# Reading a minibinder interface on a MarR family regulator

The target is a MarR family transcriptional regulator: MKNRRQGGFLIAKIHQLAGRIFSRKLKKYEIADINPAQGRILFVLWENDGISIQELAVKTSLGKSTLTSMLDRLEETGHLTRVPSSDDRRKILIKLTEKDRALRNQYARVSEDMTELFYSGFSAAEIDMFEGFLQRILGNLQGFETKEQACRLDSDK

The starting design is a 64-residue minibinder: RSSRRSIRIELFLAGWLKSELTDKARREIARATDPEERRRLERELESLIEFFDRAIEELERRLR

The two are predicted to dock like this:
């Protein structure tokens, strides 16, 4: 074997650089002027557009008064609207604006562009082999963690 | 309707959003001068992490 193996260092460097490039590509589609809790709300709505305030409170784990305050701000700044349900007019549904609803597609495209960049110049066979090796490394590490946890629980008895 | 490709994209996005939003939350905590406000922001950061960890775990389960 060679006396210097760089796999761990290369994995760390690739992760850091890919993350930085990905963030730069997504920044032009970033929703302006939101705080972290508001970002959580928008993430839920991307998968669950048109849900009730009660459902949104559950899915975000936000208190209803806190959620209502954040929804007021998000509606004022044009990210969502609140509309009566056609099935139950006492029920208010939260809907993204068309611009923000479409952002999920832009993020998906950026993710695909990153994959094309990452594997540029690779054949399908090379990609399959590389991902297979990564899966084997992951399996080795997950196996150690599972066995170590089981041994620790036994010694605590 | 949800393909494995769609789930992989959602998983990657959830991981990225977790990283970006927690970094933003940590910067807010670092700038806070009022101890009560800092504690509130710290509780919010913990809640944010738990939210994305649950979302990521669910997406990973759907890929299995």
């Amino acid at each position: 074997m060679k006396n210097r193996r760089q796999g761990g260092f290369l994995i760390a460097k690739i992760h850091q650089l890919a993350g930085r490039i990905f963030s730069r590509k997504l920044k032009k589609y970033e929703i302006a002027d939101i705080n972290p809790a508001q970002g959580r709300i928008l993430f839920v709505l991307w998968e669950n557009d048109g849900i009730s305030i009660q459902e949104l409170a559950v899915k975000t784990s936000l208190g209803k008064s806190t959620l209502t305050s954040m929804l007021d701000r998000l509606e004022e700044t044009g990210h969502l609207t609140r509309v009566p349900s056609s099935d139950d007019r006492r029920k208010i549904l939260i809907k993204l604006t068309e611009k923000d609803r479409a952002l999920r597609n832009q993020y998906a495209r950026v993710s695909e562009d990153m994959t094309e960049l990452f594997y540029s110049g690779f054949s399908a066979a090379e990609i399959d082999m590389f991902e297979g090796f990564l899966q084997r490394i992951l399996g080795n590490l997950q196996g150690f963690e599972t066995k170590e946890q089981a041994c620790r629980l036994d010694s605590d008895k | 309707r949800s393909s494995r490709r769609s789930i992989r994209i959602e998983l990657f996005l959830a991981g990225w959003l977790k990283s970006e939003l927690t970094d933003k939350a940590r910067r807010e905590i670092a700038r806070a001068t009022d101890p009560e406000e800092r504690r509130r922001l710290e509780r919010e950061l913990e809640s944010l992490i738990e939210f994305f960890d649950r979302a990521i775990e669910e997406l990973e389960r759907r890929l299995r």

The site is largely helical. The target's Phe22, Pro36, Phe43, Trp46 and Tyr107 offer nonpolar surface, with Asp33, Arg40, Glu47, Arg104 and Glu112 supplying charge. The binder meets it with two helices.

All structures and binding changes here are computed predictions, not experimental observations. Each round makes substitutions in the parent, the best design so far, and is judged against it.

## 1. Ala14Glu/Ala25Met

What follows from replacing two alanines in the binder's first helix?

The pair is computed to be unfavorable, and no reliable pose emerges. In the parent, Ala14 rests against the target's Phe43, while Ala25 only grazes Pro36. A larger, charged glutamate plausibly fits poorly against that aromatic ring, though the methionine may contribute.

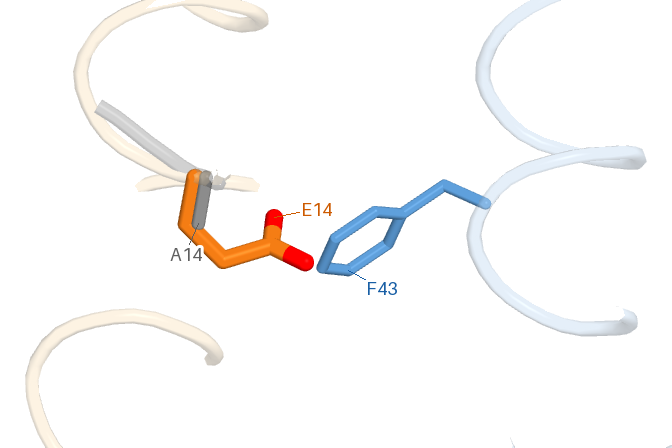
Ala14Glu beside target Phe43, with the old side chain gray, the new one orange and target residues blue. Here and below, any dashes link polar atoms that lie close in one sampled model; only those that persist from model to model count as bonds in the text.

## 2. Leu21Ala/Ala25Val/Glu44Met/Phe51Tyr

How do these substitutions across both helices fare?

Together they are computed to be unfavorable, leaving the binding mode uncertain. The parent's Leu21 covers target Pro36 and Gly39, Glu44 pairs with Arg40, and Phe51 lies against Arg40, Phe43, Val44 and Thr60. Lost packing, a lost charge or an awkward new hydroxyl could each be responsible.

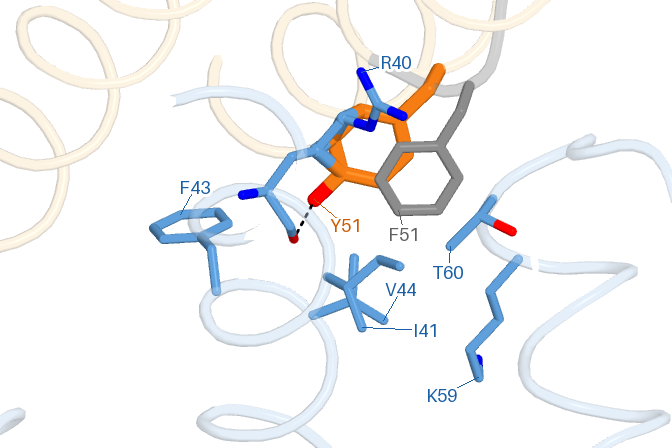
Phe51Tyr among target Arg40, Phe43, Val44 and Thr60.

## 3. Leu21Trp/Phe52Val

What if one hydrophobic side chain grows while another shrinks?

The computed effect is unfavorable, with no dependable placement of the binder. Tryptophan may be too bulky for Leu21's spot over target Pro36 and Gly39. Valine may also be too short to reach the target's Phe43 as Phe52 does.

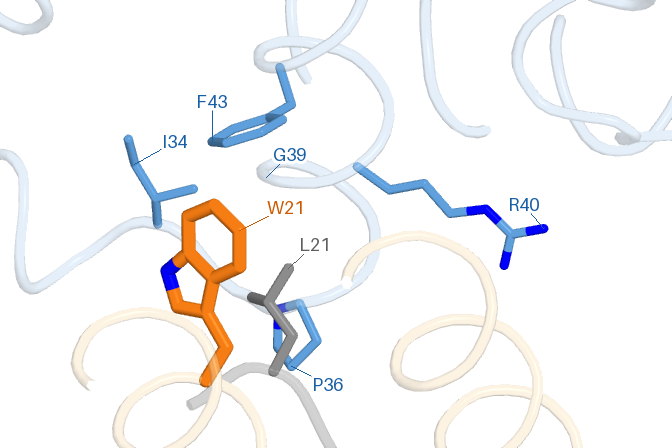
Leu21Trp near target Ile34, Pro36 and Gly39.

## 4. Leu17Ile/Glu28Asp/Glu44Arg/Ser47Arg

How does the binder respond to a set that adds two arginines?

This set is computed to be unfavorable and yields no trustworthy complex. The parent's Glu44 forms a salt bridge with target Arg40 and Ser47 hydrogen-bonds to it, so arginines here would probably be repelled. Isoleucine might also disturb Leu17's fit against target Phe43 and Trp46.

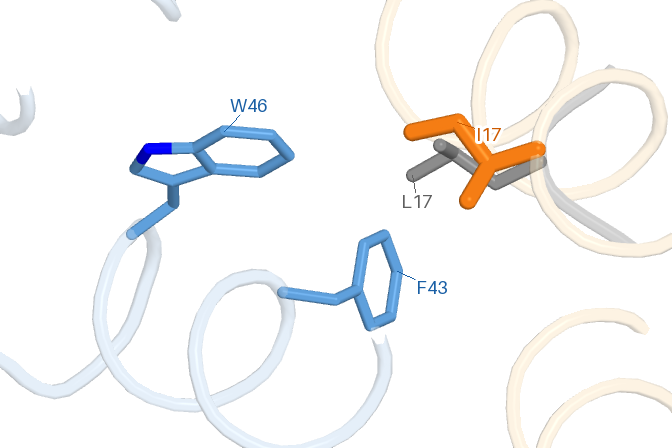
Leu17Ile beside target Phe43 and Trp46.

## 5. Leu21Arg/Ala25Lys/Glu28Asp/Ala55Gly

What comes of adding positive charge to the first helix and glycine to the second?

The prediction is unfavorable, and the pose is unresolved. The parent's Ala25 and Glu28 only brush target Pro36, as Ala55 does Phe43. Leu21 makes the substantial contact, so putting a charge on its nonpolar patch is a likely cost, though glycine could also loosen the helix.

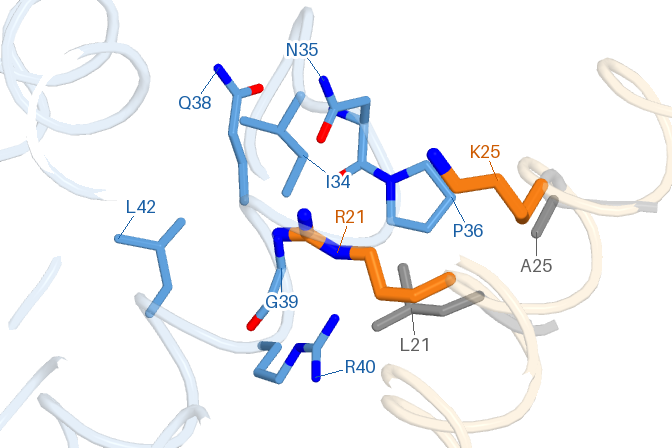
Leu21Arg and Ala25Lys near target Asn35, Pro36 and Gly39.

## 6. Glu10Gln/Leu13Phe/Leu21Met/Glu44Asn

What happens when two glutamates become amides and two leucines change shape?

The combination is computed to be unfavorable, without a convincing pose. Glutamine removes Glu10's like-charge encounter with target Glu47, but also its salt bridge to Arg104, and asparagine cannot keep Glu44's bridge to Arg40. The leucine contacts on target Tyr107 and Pro36 may suffer too.

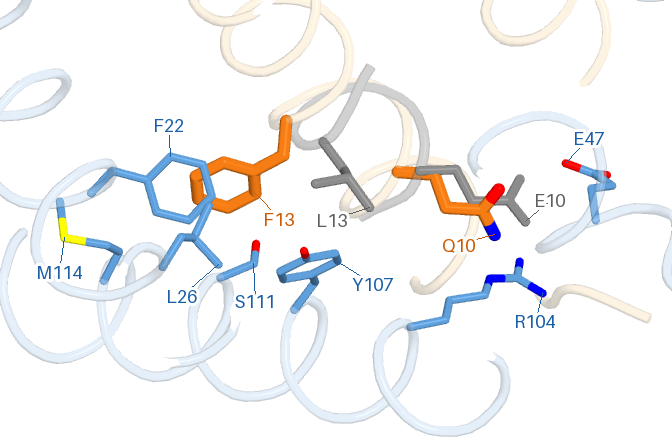
Leu13Phe and Glu10Gln with target Glu47, Arg104 and Tyr107.

## 7. Lys24Arg/Ala25Val

How do two conservative substitutions at neighboring positions turn out?

They are computed to be unfavorable, and the binder cannot be placed with confidence. The parent's Lys24 hydrogen-bonds to the backbone of target Ile34 and leans on Pro36, which Ala25 scarcely reaches. Extra bulk might crowd this loop, but the contacts offer no clear explanation.

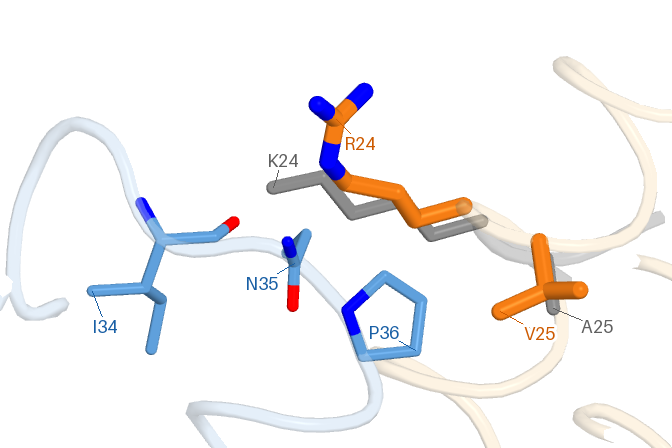
Lys24Arg and Ala25Val beside target Ile34, Asn35 and Pro36.

## 8. Glu10Arg/Lys24Met/Ser47Ala/Leu48Thr

What does a charge reversal do alongside these other substitutions?

The computed result is essentially neutral, so the parent stays. Arg10 forms a salt bridge with target Glu47 in place of Glu10's bridge to Arg104. Met24 packs on target Asn35 and Pro36 but loses the bond to Ile34, while Thr48 takes over hydrogen bonding to Arg40 from position 47. Gains and losses appear to cancel.

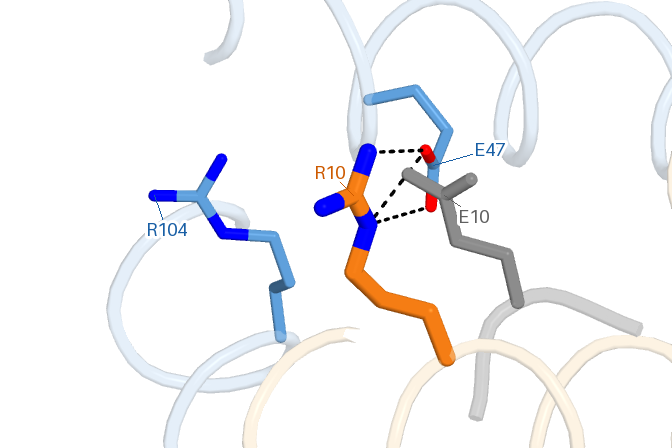
Glu10Arg with target Glu47 and Arg104.

## 9. Glu10His/Phe12Val

How does the first helix fare with a histidine and a valine?

This pair is computed to be strongly favorable and becomes the parent. His10 packs on target Phe43 and Glu47 without the like-charge conflict. Val12 lies against Ser111 and Glu112, whereas Phe12 met Phe22.

The binder's Leu13 gains target Trp46, and Trp16 trades its hydrogen bond to Ser23 for one to the Ser111 backbone, also reaching Ala18. The helix seems to settle differently, outweighing the lost salt bridges to target Arg104 and Glu112. Neither substitution can be credited alone.

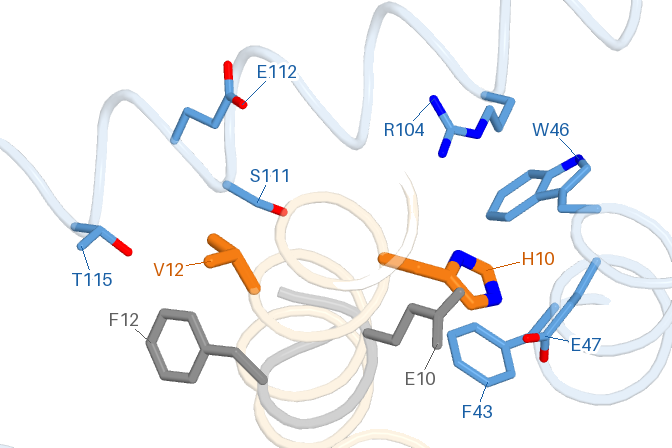
Glu10His and Phe12Val with target Phe43, Glu47, Ser111 and Glu112.

## 10. Ser2Met/Val12Glu

What is the effect of methionine near the N-terminus and glutamate at position 12?

It is computed to be strongly unfavorable, despite new contacts. Met2 reaches target Glu47, where Ser2 had no steady partner, and Glu12 hydrogen-bonds to Ser111 and, through its backbone, Tyr107. However, Val12's packing disappears, as does the bond from binder Asp23 to target His15. A carboxylate may be costly so near the target's Glu112.

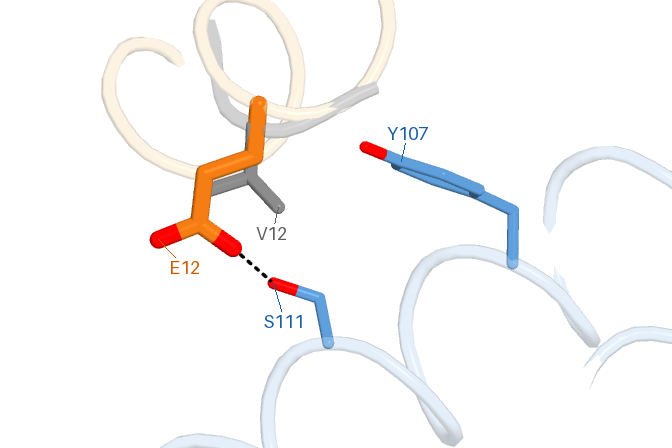
Val12Glu beside target Tyr107 and Ser111.

## 11. His10Tyr/Phe52Glu

What if one ring is enlarged and another gives way to an acid?

The pair is computed to be highly unfavorable, with no credible pose. Both His10 and Phe52 pack on the target's Phe43 in the parent. Glutamate would replace aromatic packing with a charge, and tyrosine may overfill the histidine's space.

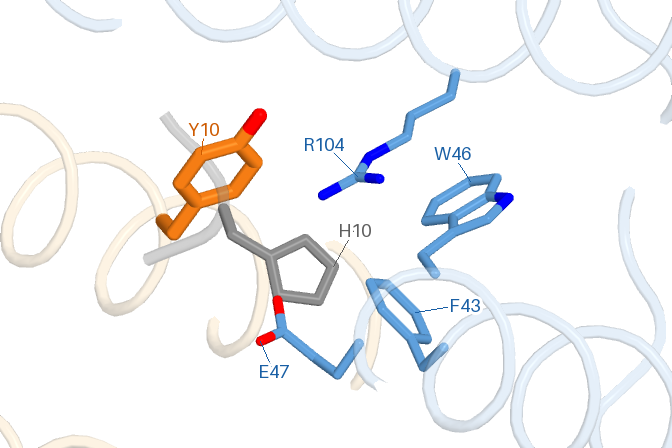
His10Tyr among target Phe43, Trp46, Glu47 and Arg104.

## 12. Val12Ala/Leu13Phe/Phe52Tyr/Leu59Met

How does the interface respond to reshaping these hydrophobic residues?

A large unfavorable change is computed, and the arrangement becomes uncertain. The parent's Leu13 fits against target Trp46 and Tyr107, where phenylalanine, also present in round 6, may be too large. Alanine offers target Ser111 less surface, and tyrosine brings a hydroxyl toward Phe43. Leu59 has only marginal contact.

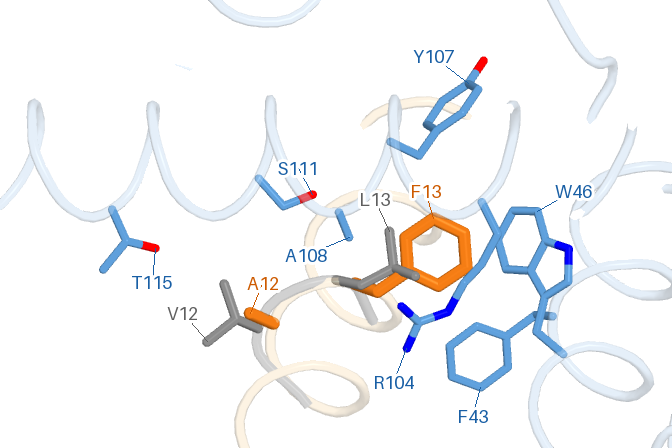
Leu13Phe and Val12Ala with target Trp46, Tyr107 and Ser111.

## 13. Trp16Ile/Leu21Val

What results from two smaller, beta-branched side chains in the first helix?

They are computed to be very unfavorable, giving no reliable complex. The parent's Trp16 spans target Ala18, Phe22, Ser111, Met114 and Phe118, with hydrogen bonds to Thr115 and the Ser111 backbone. Isoleucine lacks both its reach and its polar ring nitrogen. Valine probably covers target Pro36 and Gly39 less well too.

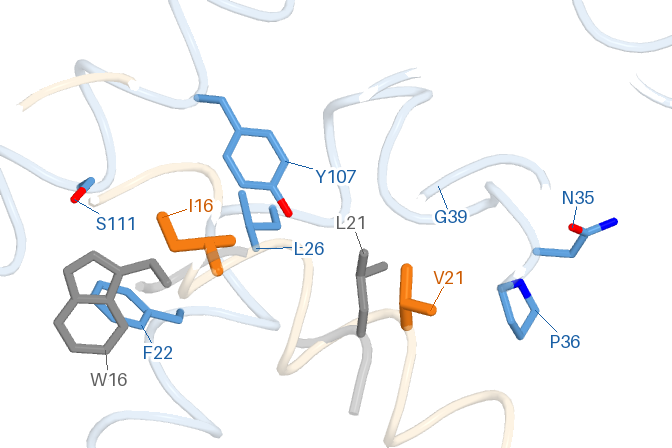
Trp16Ile and Leu21Val near target Phe22, Pro36, Gly39 and Ser111.

## 14. Leu17Phe/Glu44Asp

How does a new aromatic ring fare when paired with a shorter acid?

The variant is computed to be unfavorable. Phe17 keeps Leu17's contacts with target Phe43 and Tyr107 and adds Gly39 and Trp46, while Asp44, like the parent's Glu44, hardly meets Arg40. Binder Glu20 even ends up clear of target Asp33. These contacts do not account for the decline.

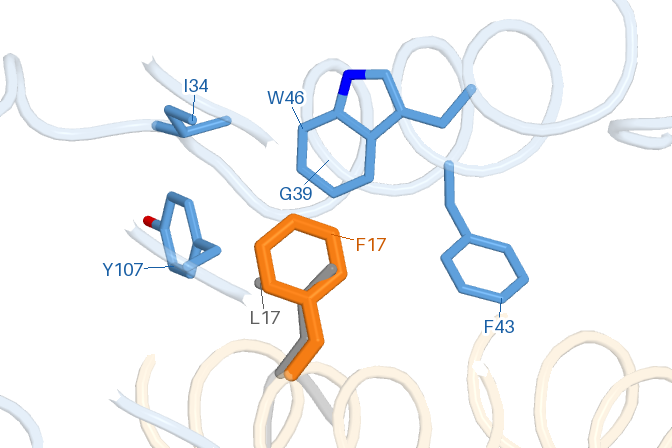
Leu17Phe among target Gly39, Phe43, Trp46 and Tyr107.

## 15. Ser19Tyr/Glu20Asn/Ser47Phe/Leu48Val

What happens when an adjacent pair changes in each helix?

The computed outcome is sharply unfavorable, with the pose left in doubt. Asparagine would remove the like-charge contact between binder Glu20 and target Asp33. However, large rings replace Ser19, at the edge of target His15, and Ser47, which hydrogen-bonds to Arg40, so crowding is plausible. Leu48's packing on Arg40 is also at stake.

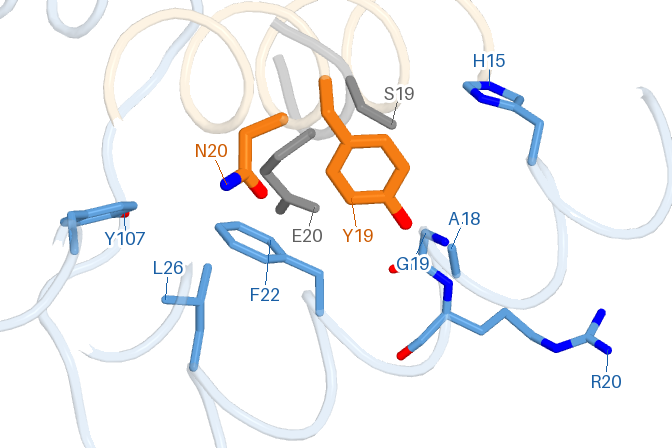
Glu20Asn and Ser19Tyr near target His15, Ala18 and Phe22.

## 16. Glu20Tyr/Leu41Asn/Ser47Gly/Leu48Val

What comes of a tyrosine in the first helix with smaller residues in the second?

This set is computed to be favorable and is carried forward. Tyr20 packs on target Phe22, Ser23 and Leu26 and hydrogen-bonds to Asp33, apparently turning a repulsion into an attraction. Gly47 bonds to target Arg40 through its backbone, Val48 shifts to Pro36, and Asn41 has no steady contact, like the leucine before it.

The binder's Glu44 now engages target Pro36 and the Ala37 backbone, and Leu13 gains Phe43 as Leu17 loses it. Tyr20 is a likely contributor, but is not tested alone.

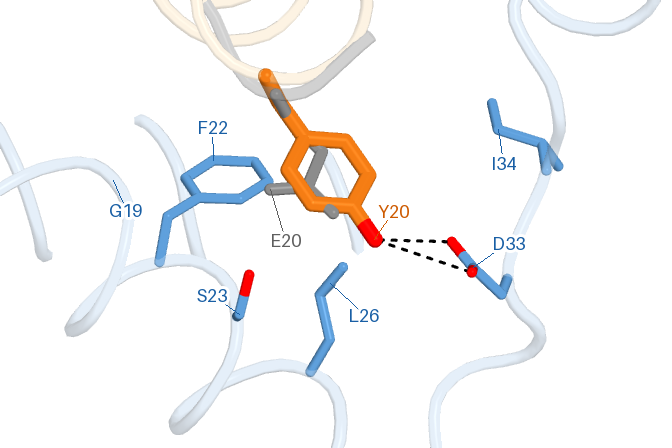
Glu20Tyr with target Phe22, Ser23, Leu26 and Asp33.

## 17. Ser19Ile/Leu21Phe

What does more hydrophobic surface on the first helix do?

It is computed to make little difference, and the parent is retained. Ile19 packs on target His15 and Ala18, and Phe21 adds Asn35 to the leucine's contacts. Lost hydrogen bonds from binder Asp23, Lys24 and Gly47 to target His15, Ile34 and Arg40, respectively, may offset the extra packing.

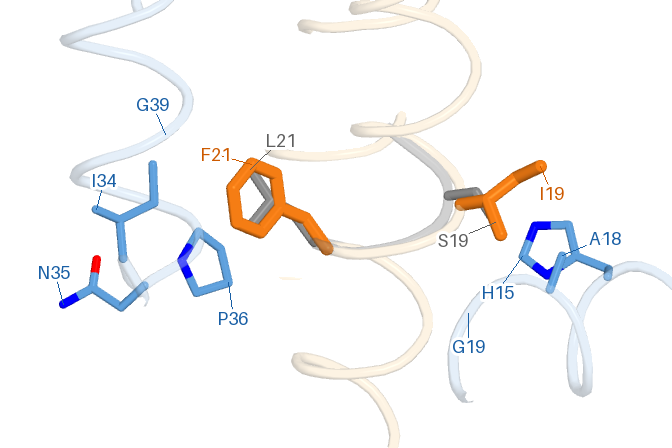
Leu21Phe and Ser19Ile with target His15, Ala18, Asn35 and Pro36.

## 18. His10Gln/Glu44Phe

How does the binder fare with glutamine at 10 and phenylalanine at 44?

The pair is computed to be strongly unfavorable, and no firm pose is found. In the parent, His10 packs on target Glu47 and hydrogen-bonds to Arg104, a fit that flexible glutamine may not reproduce. Phenylalanine cannot make the side-chain hydrogen bond that glutamate can offer the target's Ala37 backbone.

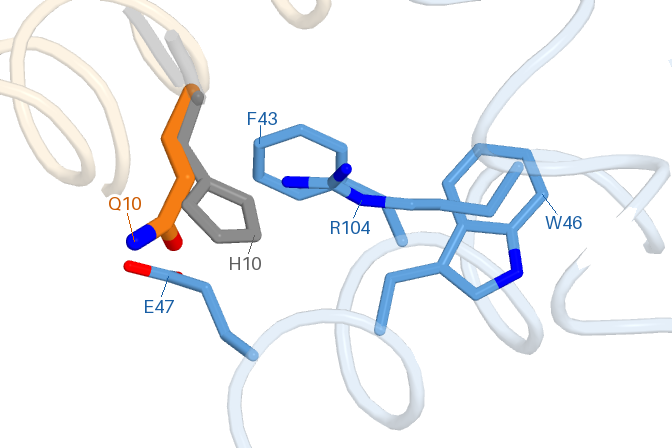
His10Gln among target Phe43, Trp46, Glu47 and Arg104.

## What this target wants from a binder

The best design comes from round 16: RSSRRSIRIHLVLAGWLKSYLTDKARREIARATDPEERRRNERELEGVIEFFDRAIEELERRLR

It carries Glu10His/Phe12Val/Glu20Tyr/Leu41Asn/Ser47Gly/Leu48Val and is computed to be far more favorable than the start, with a confidently predicted interface.

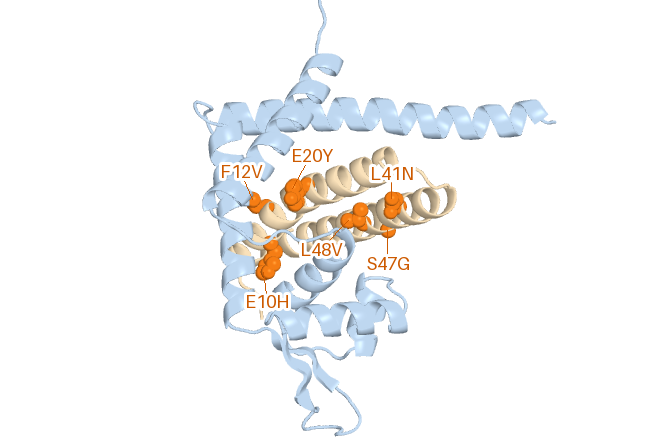
The final complex, target pale blue and binder pale orange, with side chains that differ from the start as orange spheres.

The predictions favor a hydrophobic core around the target's Phe43, Trp46 and Tyr107, supplied by binder Leu13, Ala14, Leu17, Phe51 and Phe52. Trp16 provides broad packing and hydrogen bonds between target Phe22 and the helix bearing Ser111. Leu21 covers target Pro36 and Gly39, where phenylalanine is tolerated in one combination.

At the edges, they favor histidine at binder position 10 by target Glu47 and Arg104, compact valine at 12 against Ser111, and tyrosine at 20 to bond with Asp33. Lys24 and Glu44 hold the target's backbone around Pro36, while small residues at 47 and 48 suit the surface near Arg40.

The predictions argue against acids at binder positions 12, 14 and 52, arginines facing target Arg40, a bulky residue at 47, and shrinking Trp16. Added contacts alone do not ensure better predicted binding. Because every round combines substitutions, each single-position preference remains an inference.